# Designing a minibinder against a halobacterial molybdopterin-binding protein

A glycine, with no side chain to cover its backbone, sits between an arginine and an aspartate in a surface loop of the target, a molybdopterin-binding protein from Halobacteria. The binder is a miniprotein of 64 residues.

Target sequence: MATDEADGGSGDGGDETADEDATDDEVIGAAVVTVSSTRSLEDDEPGDAVVSAFEDAGHELATRELIESGYDNVQSIVTRLVDRGDVDVVVTTGGTGVSPDDVTLEAISPLLDKELPAFGDLFTRLGYEEVGTGVLCTRTMAGVSDGVPIFCLPAHATATDLATTSIIVPEGPKLVSQAVGDRASPGEVEE

Starting binder: QDEELKGRKKLNFDDEETFKKYLKVVEELIKKGFKPLKDKNGEYVFKLEEKAMVKQALRKYNRQ

Predicted structure:
Amino acid sequence: MATDEADGGSGDGGDETADEDATDDEVIGAAVVTVSSTRSLEDDEPGDAVVSAFEDAGHELATRELIESGYDNVQSIVTRLVDRGDVDVVVTTGGTGVSPDDVTLEAISPLLDKELPAFGDLFTRLGYEEVGTGVLCTRTMAGVSDGVPIFCLPAHATATDLATTSIIVPEGPKLVSQAVGDRASPGEVEE
Amino acid sequence: QDEELKGRKKLNFDDEETFKKYLKVVEELIKKGFKPLKDKNGEYVFKLEEKAMVKQALRKYNRQ
Repeated sequence: MATDEADGGSGDGGDETADEDATDDEVIGAAVVTVSSTRSLEDDEPGDAVVSAFEDAGHELATRELIESGYDNVQSIVTRLVDRGDVDVVVTTGGTGVSPDDVTLEAISPLLDKELPAFGDLFTRLGYEEVGTGVLCTRTMAGVSDGVPIFCLPAHATATDLATTSIIVPEGPKLVSQAVGDRASPGEVEE
Repeated sequence: QDEELKGRKKLNFDDEETFKKYLKVVEELIKKGFKPLKDKNGEYVFKLEEKAMVKQALRKYNRQ
């Protein structure tokens, strides 16, 4: 029942307030969407990296989808996924470059109730350490739609693995809880 | 107009078996004092925080 308490006191001597694997109550369900007109699920290294990062952390893959590029395709799938009972977070890969067909961010941006611009800042910082100014061509986005965090990543396996393992998975359970107002319990109402 | 339903949404599911599990979970929560509303079609609809609670309860149910 009380799943959000972090205890400090282990590790490398820093101020670490969370120290253990998430309990069963902190497991989140991820929807992973690959946006590509050329990939298949069998040839989807960026999507594989996202799925592996969630599963290695003890979370669940609620669904994995591959869709063709396109504004309506992206908007339709994400709108449906945020209302799924087993989806707590949505991660997209692909469609984030600068070509005319790269429309993932544009399709998802209108769905967001809140934006999380710090995600892009963190992604760029991590990306700069990996590829220097080559990070200029990457676009990312994060936000919340109807209580469901959404993260949009490039179709680059190394960058996507880094963002997922370093940002999305570590912060996901807390963000999911905060996005829905964590006062919900049986029989309780806000006064 | 029905202001109590404003902003509430139903949860969707891909298959009938998962939907049946969801209904069992909601019914158990109702026994514990949960009071969800229903829309005009008789489907449960939820505030944002209630949606999250139901999702977590369903996940626990699936792990049993």

Every structure here is modeled, so every effect on binding is a prediction rather than a measurement. All substitutions are in the binder, and each design is made from the best one so far, called the template.

## N12I and K51R

Is the design with N12I and K51R predicted to bind less or more avidly than the starting binder?

More avidly. The starting binder has no reliable placement on the target, whereas this one settles into a site. In a binder loop, I12 rests against the target's R80, D83 and R84, and its backbone hydrogen-bonds to the backbones of target D83 and G85. R51, in the binder's second helix, forms a salt bridge with target D83.

Isoleucine plausibly suits the hydrocarbon stems of the arginines better than asparagine does, although this comparison cannot divide the credit. Both substitutions enter the template.

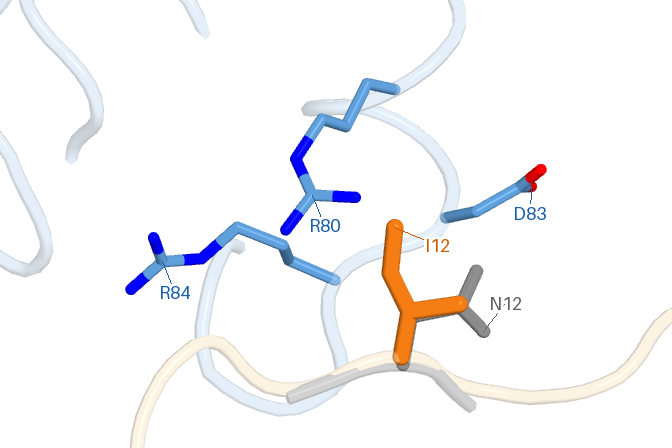
N12I beside target R80, D83 and R84, with the old side chain in gray, the new one in orange and the target's residues in blue. Each close-up shows one of several predicted models, with close polar atoms joined by dashes; the description keeps to bonds found in a majority of the models.

## I12N and D14E

Do I12N and D14E count as a gain, a loss or neutral for binding?

A predicted loss. The binder no longer has a dependable position. In the template, I12 lies against target R80, D83 and R84, while its loop neighbor D14 forms salt bridges with those same arginines, despite sitting near the like-charged target E65. Glutamate preserves the negative charge, which makes the missing isoleucine the likelier cause, though the longer acid could contribute. Neither substitution is kept.

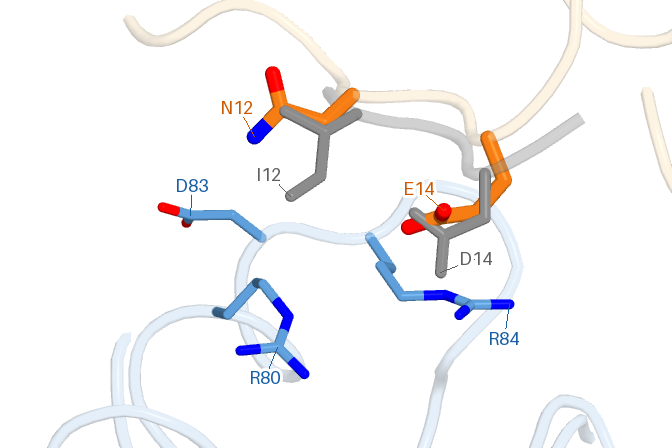
I12N and D14E with target R80, D83 and R84.

## Q56R

What's the binding verdict on Q56R?

Favorable: much stronger predicted binding. Neither glutamine nor arginine at this position in the second helix holds a steady contact with the target, so direct contacts do not explain the gain. The binder does shift: its R51 trades a salt bridge with target D83 for one with target D146, and its L48 loses touch with D146. Extra positive charge may suit such an acidic target even at a distance. Q56R joins the template.

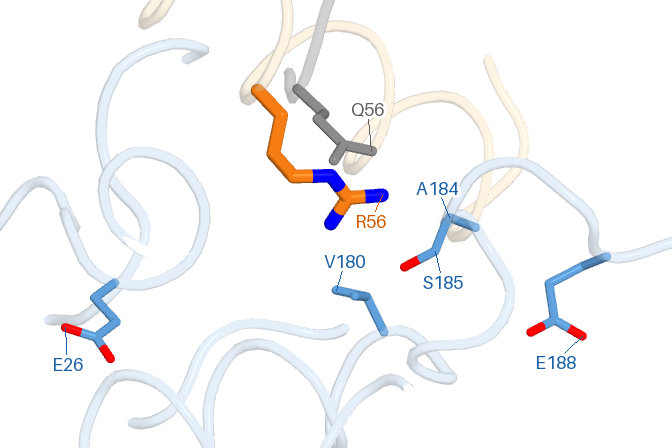
Q56R with target E26, V180, A184, S185 and E188.

## D14H and E49A

How would you describe the impact of D14H and E49A on binding?

Strongly negative, by prediction. Binder H14 still leans on target R84, but the aspartate's salt bridges to R80 and R84 are gone. In the second helix, E49 only grazes target V180, and A49 does little more, brushing target V180, G181 and A184.

Elsewhere, binder I12 loses its packing against target R80 and R84, and binder R51 its bridge to target D146. New contacts from binder F34 and M53 to the target's A184 to P186 stretch do not compensate. Removing the acid that faces the arginines is a plausible cause, though E49A may share the blame. The template stays.

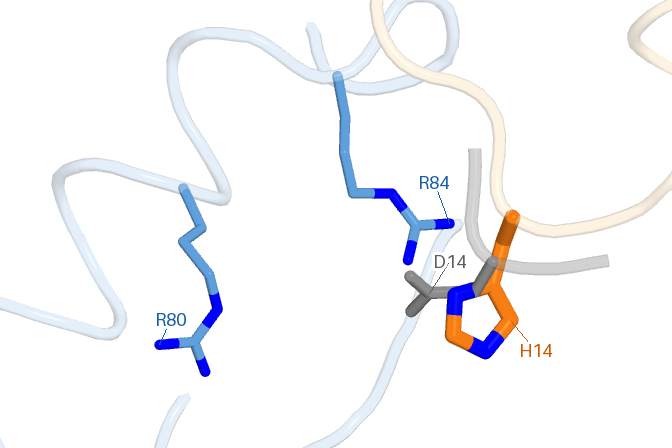
D14H beside target R80 and R84.

## K55M and R63H

Should we expect the design with K55M and R63H to bind less or more avidly than the template?

Far less avidly, the prediction says, and no convincing complex forms. In the template's second helix, K55 lies against target G85 and hydrogen-bonds to the backbone of target V87, while R63 pairs with target D24. Methionine cannot donate that hydrogen bond, and histidine is mostly uncharged, so either substitution could loosen the helix from this acidic surface. Both are dropped.

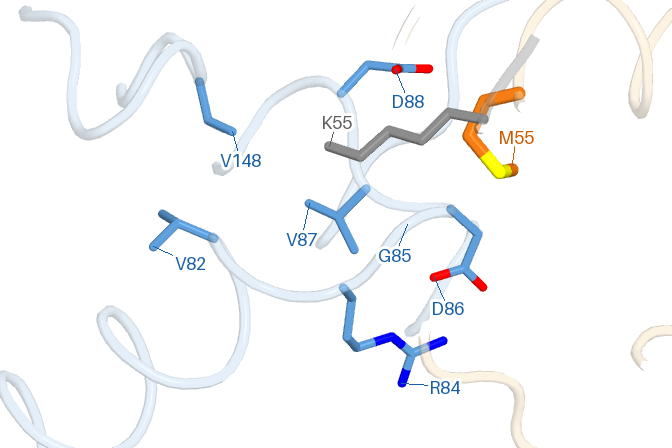
K55M among target V82, R84, G85, D86, V87, D88 and V148.

## I12N and R56Q

Is the combination of I12N and R56Q a gain, a loss or neutral?

A large computed loss. The binder loses its defined placement, giving up both the I12 contacts with target R80, D83 and R84 and the charge of R56, which has no steady partner in the template. What remains is the starting binder plus K51R. The same sequence with isoleucine at position 12 does find the site, so I12 appears to be what secures it in that background. The template keeps I12 and R56.

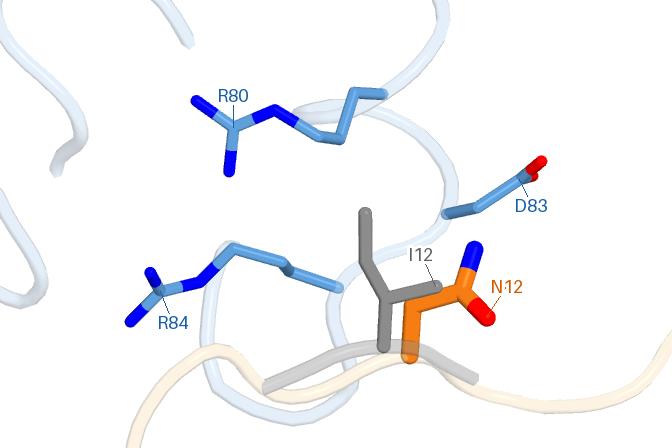
I12N with target R80, D83 and R84.

## L48Y and R59I

What's the verdict on L48Y together with R59I?

Unfavorable: much weaker modeled binding, with no trustworthy position on the target. Both residues belong to the second helix. In the template, L48 meets target V180. R59 lies along target V27, I28 and E60, hydrogen-bonds to the V27 backbone and forms a salt bridge with target D88. Isoleucine can supply neither polar interaction, and tyrosine adds bulk and a hydroxyl at a nonpolar contact. Either could be responsible, and neither is carried forward.

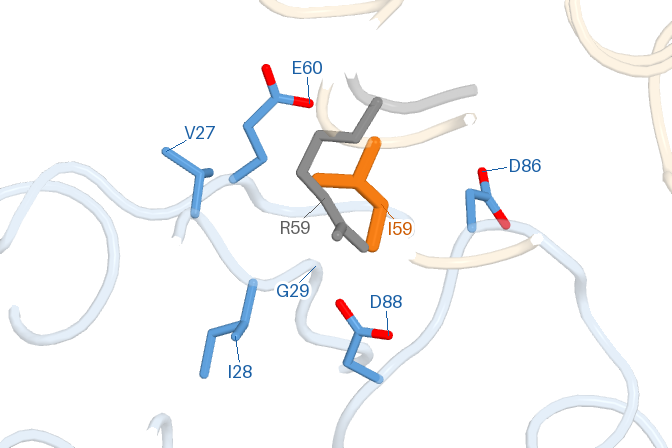
R59I with target V27, I28, G29, E60, D86 and D88.

## A52M and R59Y

What impact do A52M and R59Y have on binding?

A very negative one is expected. The model cannot place this binder with confidence. The template's small A52 sits against target V180, where methionine may not fit. Tyrosine at binder position 59 is large and can hydrogen-bond, but it cannot replace the arginine's salt bridge with target D88. Both designs that remove R59 fare badly, though each also alters a contact with target V180. The template is unchanged.

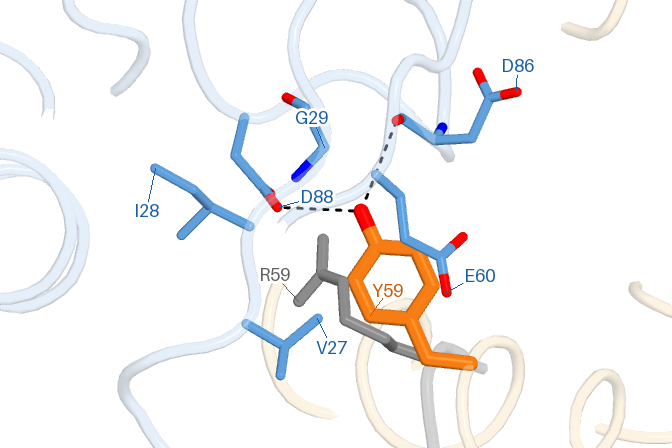
R59Y with target V27, I28, G29, E60, D86 and D88.

## L11F

Does the L11F design bind less or more avidly than the template?

Much less avidly in the model, which finds no settled arrangement for the pair. L11, in the binder's loop, nestles against target G85, and here the effect belongs to a single substitution. Phenylalanine is also hydrophobic, so shape is the likely issue: a rigid ring may fit poorly so near the target's backbone, disturbing the hydrogen bonds of neighboring binder I12. L11 stays.

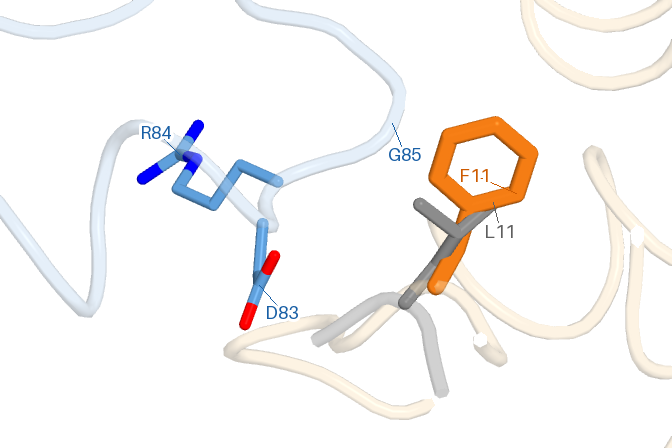
L11F beside target D83, R84 and G85.

## F13L and R63V

Would you call F13L with R63V a gain, a loss or neutral?

A large predicted loss, leaving the binder without a clear docking position. In the template, loop residue F13 also presses against target G85, and R63, at the end of the second helix, pairs with target D24. Leucine offers less surface than the ring, and valine has no charge. The design may therefore weaken separate parts of the interface at once, and it is set aside.

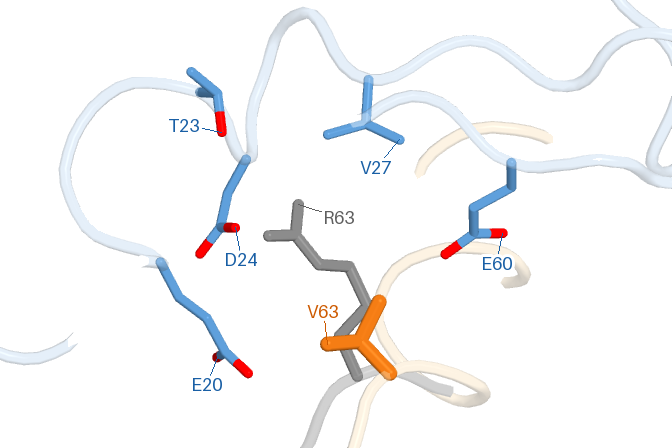
R63V with target E20, T23, D24, V27 and E60.

## L48F and K60N

What's the binding verdict on L48F and K60N?

Unfavorable: binding is computed to be far weaker. Binder F48 keeps leucine's contact with target V180 and also reaches target D146 and G147. Farther along the helix, K60 only skims target D24, and N60 has no lasting partner. The binder shifts, bringing its D14 against target R84, its L29 against target P186 and its R51 into a salt bridge with target D83.

These added contacts do not explain the decline. The ring may displace the helix, or the lost positive charge may matter. The template stands.

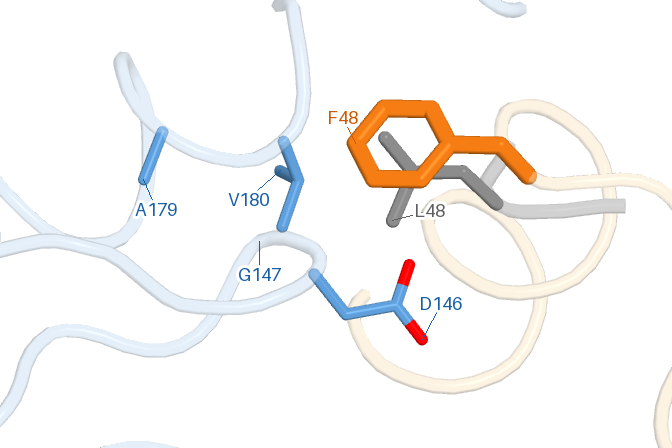
L48F with target D146, G147, A179 and V180.

## D14E and D39N

How would you describe the effect of D14E and D39N?

Strongly negative, according to the prediction. Binder E14 retains the salt bridges to target R80 and R84 and also lies against R84. Binder loop position 39 has no steady target contact before or after, while binder R51 switches from target D146 back to D83. These modest differences hardly account for so large a drop. The longer acid may strain the loop, or D39 may support the binder's own fold. Both aspartates remain in the template.

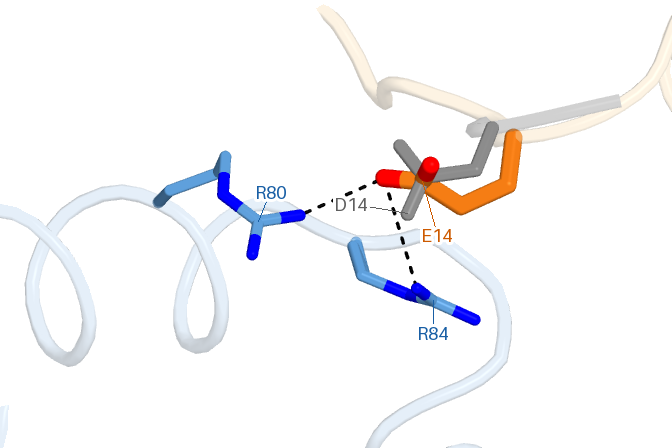
D14E beside target R80 and R84.

## I12Y

Is the I12Y design expected to bind less or more avidly than the template?

Less avidly, as modeled. Binder Y12 preserves the backbone hydrogen bonds to target D83 and G85 and still touches D83, but it loses isoleucine's packing against target R80 and R84. This suggests that backbone pairing tolerates some change of side chain, while the arginine stems favor a compact, branched one. I12 is retained.

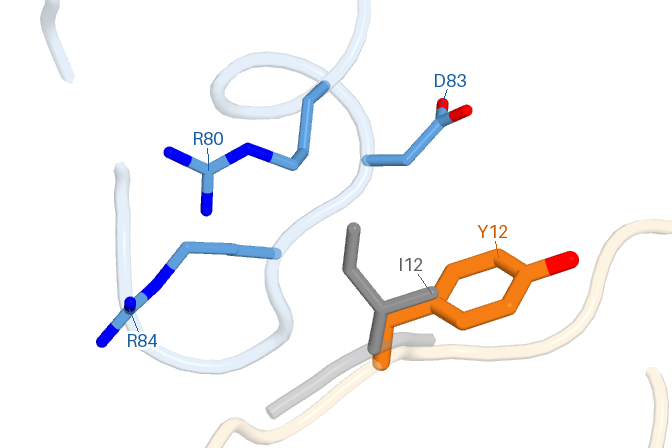
I12Y with target R80, D83 and R84.

## K10R and I12D

Are K10R and I12D together a gain, a loss or neutral?

A large loss in predicted binding. The binder adopts a different pose. Its D12 merely brushes target R80, with none of isoleucine's packing or backbone hydrogen bonds. In the same loop, K10's glancing contact with target D83 disappears with R10. An acid might seem a good match for the target's arginines, but position 12 also faces target D83, which could repel it. K10R may contribute too, and neither substitution is kept.

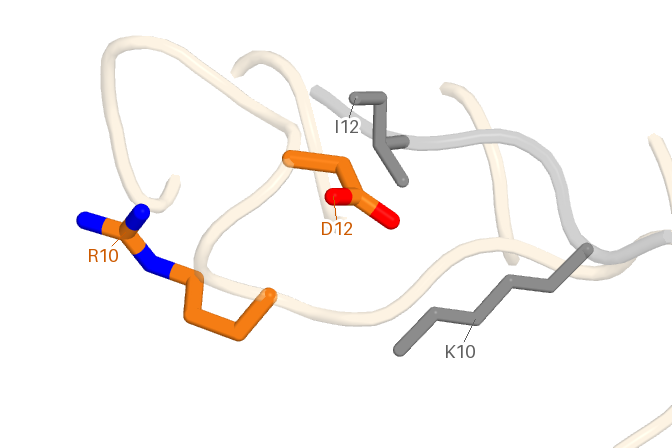
I12D and K10R, with the old binder laid onto the new pose and no target residue near enough to draw.

## K55G and R56Y

What's the verdict on K55G with R56Y?

Unfavorable: far weaker computed binding, and no reliable pose. Glycine removes the lysine side chain that reaches target G85 and the V87 backbone, and it tends to destabilize helices. Tyrosine removes the charge of binder R56, which lacks a steady partner in the template but may attract the target from afar. Lost contacts, lost charge and a weaker helix could all play a part. The template stays.

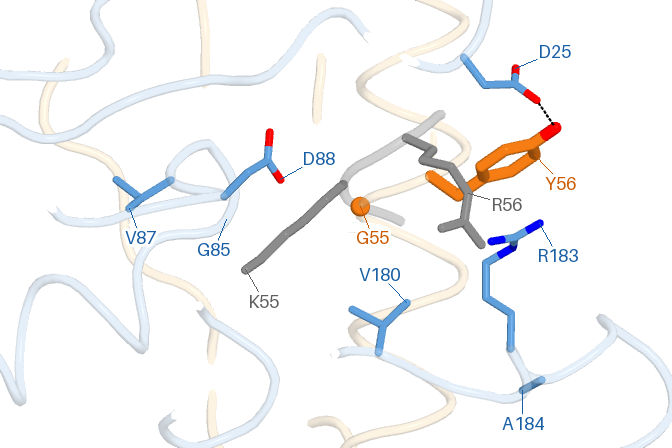
R56Y and K55G with target D25, G85, V87, D88, V180, R183 and A184.

## K55I and K60H

What is the impact of K55I and K60H on binding?

Sharply negative in the model, with the binder's position left uncertain. Isoleucine cannot reproduce the hydrogen bond from binder K55 to the target's V87 backbone, and histidine largely removes the charge of binder K60, which skims target D24. Methionine, glycine and isoleucine at position 55 all accompany large losses. That points to a need for lysine's long, charged side chain, although each comes with a second substitution. Both lysines are kept.

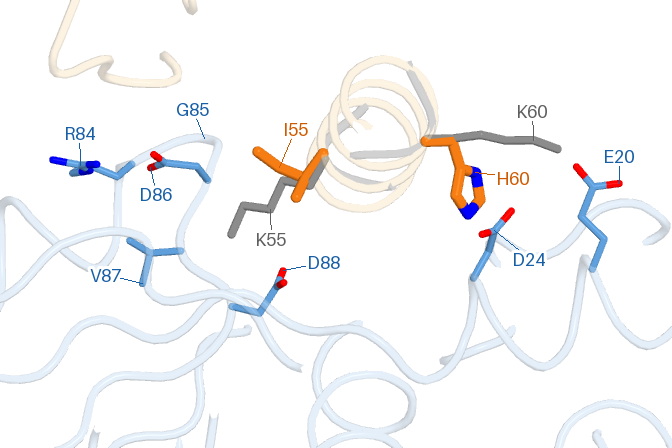
K55I and K60H laid onto the earlier design's pose, with target E20, D24, R84, G85, D86, V87 and D88.

## T18L and F46L

Does the design with T18L and F46L bind less or more avidly than the template?

More avidly, by prediction. In the binder's first helix, T18 makes no steady target contact, whereas L18 rests against target D86. Binder loop position 46 has no lasting contact with either side chain. Meanwhile, binder K55 gains a salt bridge with target D88, and binder D14 is no longer close to the like-charged target E65. L18 plausibly extends the packing around the target's glycine loop, but F46L could help through the fold. Both are carried forward.

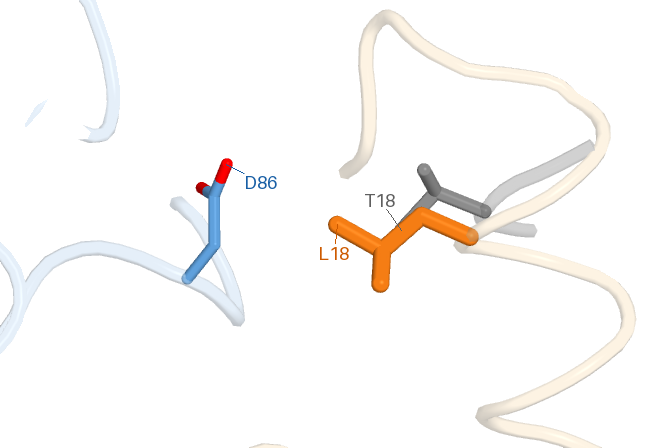
T18L beside target D86.

## The resulting binder

The best design overall carries N12I, T18L, F46L, K51R and Q56R. Its modeled interface is confident, and it is predicted to bind far better than the starting binder.

Final sequence: QDEELKGRKKLIFDDEELFKKYLKVVEELIKKGFKPLKDKNGEYVLKLEERAMVKRALRKYNRQ

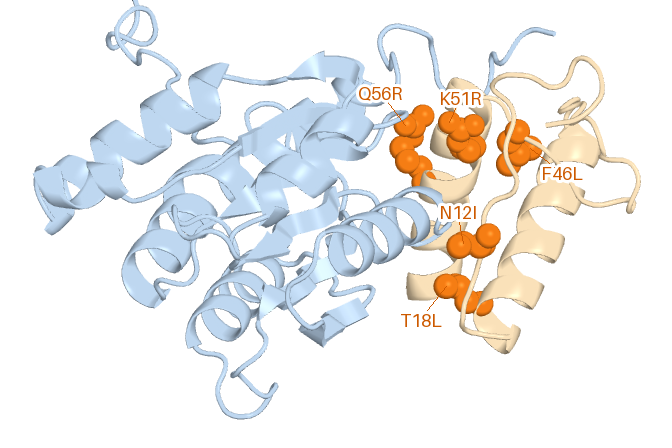
The whole final complex, with the target in pale blue, the binder in pale orange and the side chains that differ from the start as orange spheres.

## What does this target want from a binder?

The predictions favor a binder loop that pairs its backbone with target D83 and G85 and surrounds that pairing with well-fitted nonpolar side chains. Binder I12 covers target R80, D83 and R84, binder L11 and F13 meet target G85, and L18 on the first helix adds contact with target D86. An aspartate at binder position 14 complements target R80 and R84.

Around this center, they favor long, positive side chains. In the final model, binder K9 pairs with target D83 and D146. Along the second helix, R51 pairs with target D146, K55 with target D88, R56 with target E26 and D182, R59 with target E60 and D88, and R63 with target E60. The same helix presents the modestly sized L48 and A52 to target V180.

The clearest things to avoid are phenylalanine at binder position 11 and tyrosine or asparagine at 12. With less certainty, because the substitutions come in pairs, the predictions also disfavor an acid at 12, replacing binder D14, adding bulk at 48 or 52, and stripping positive charge from the second helix.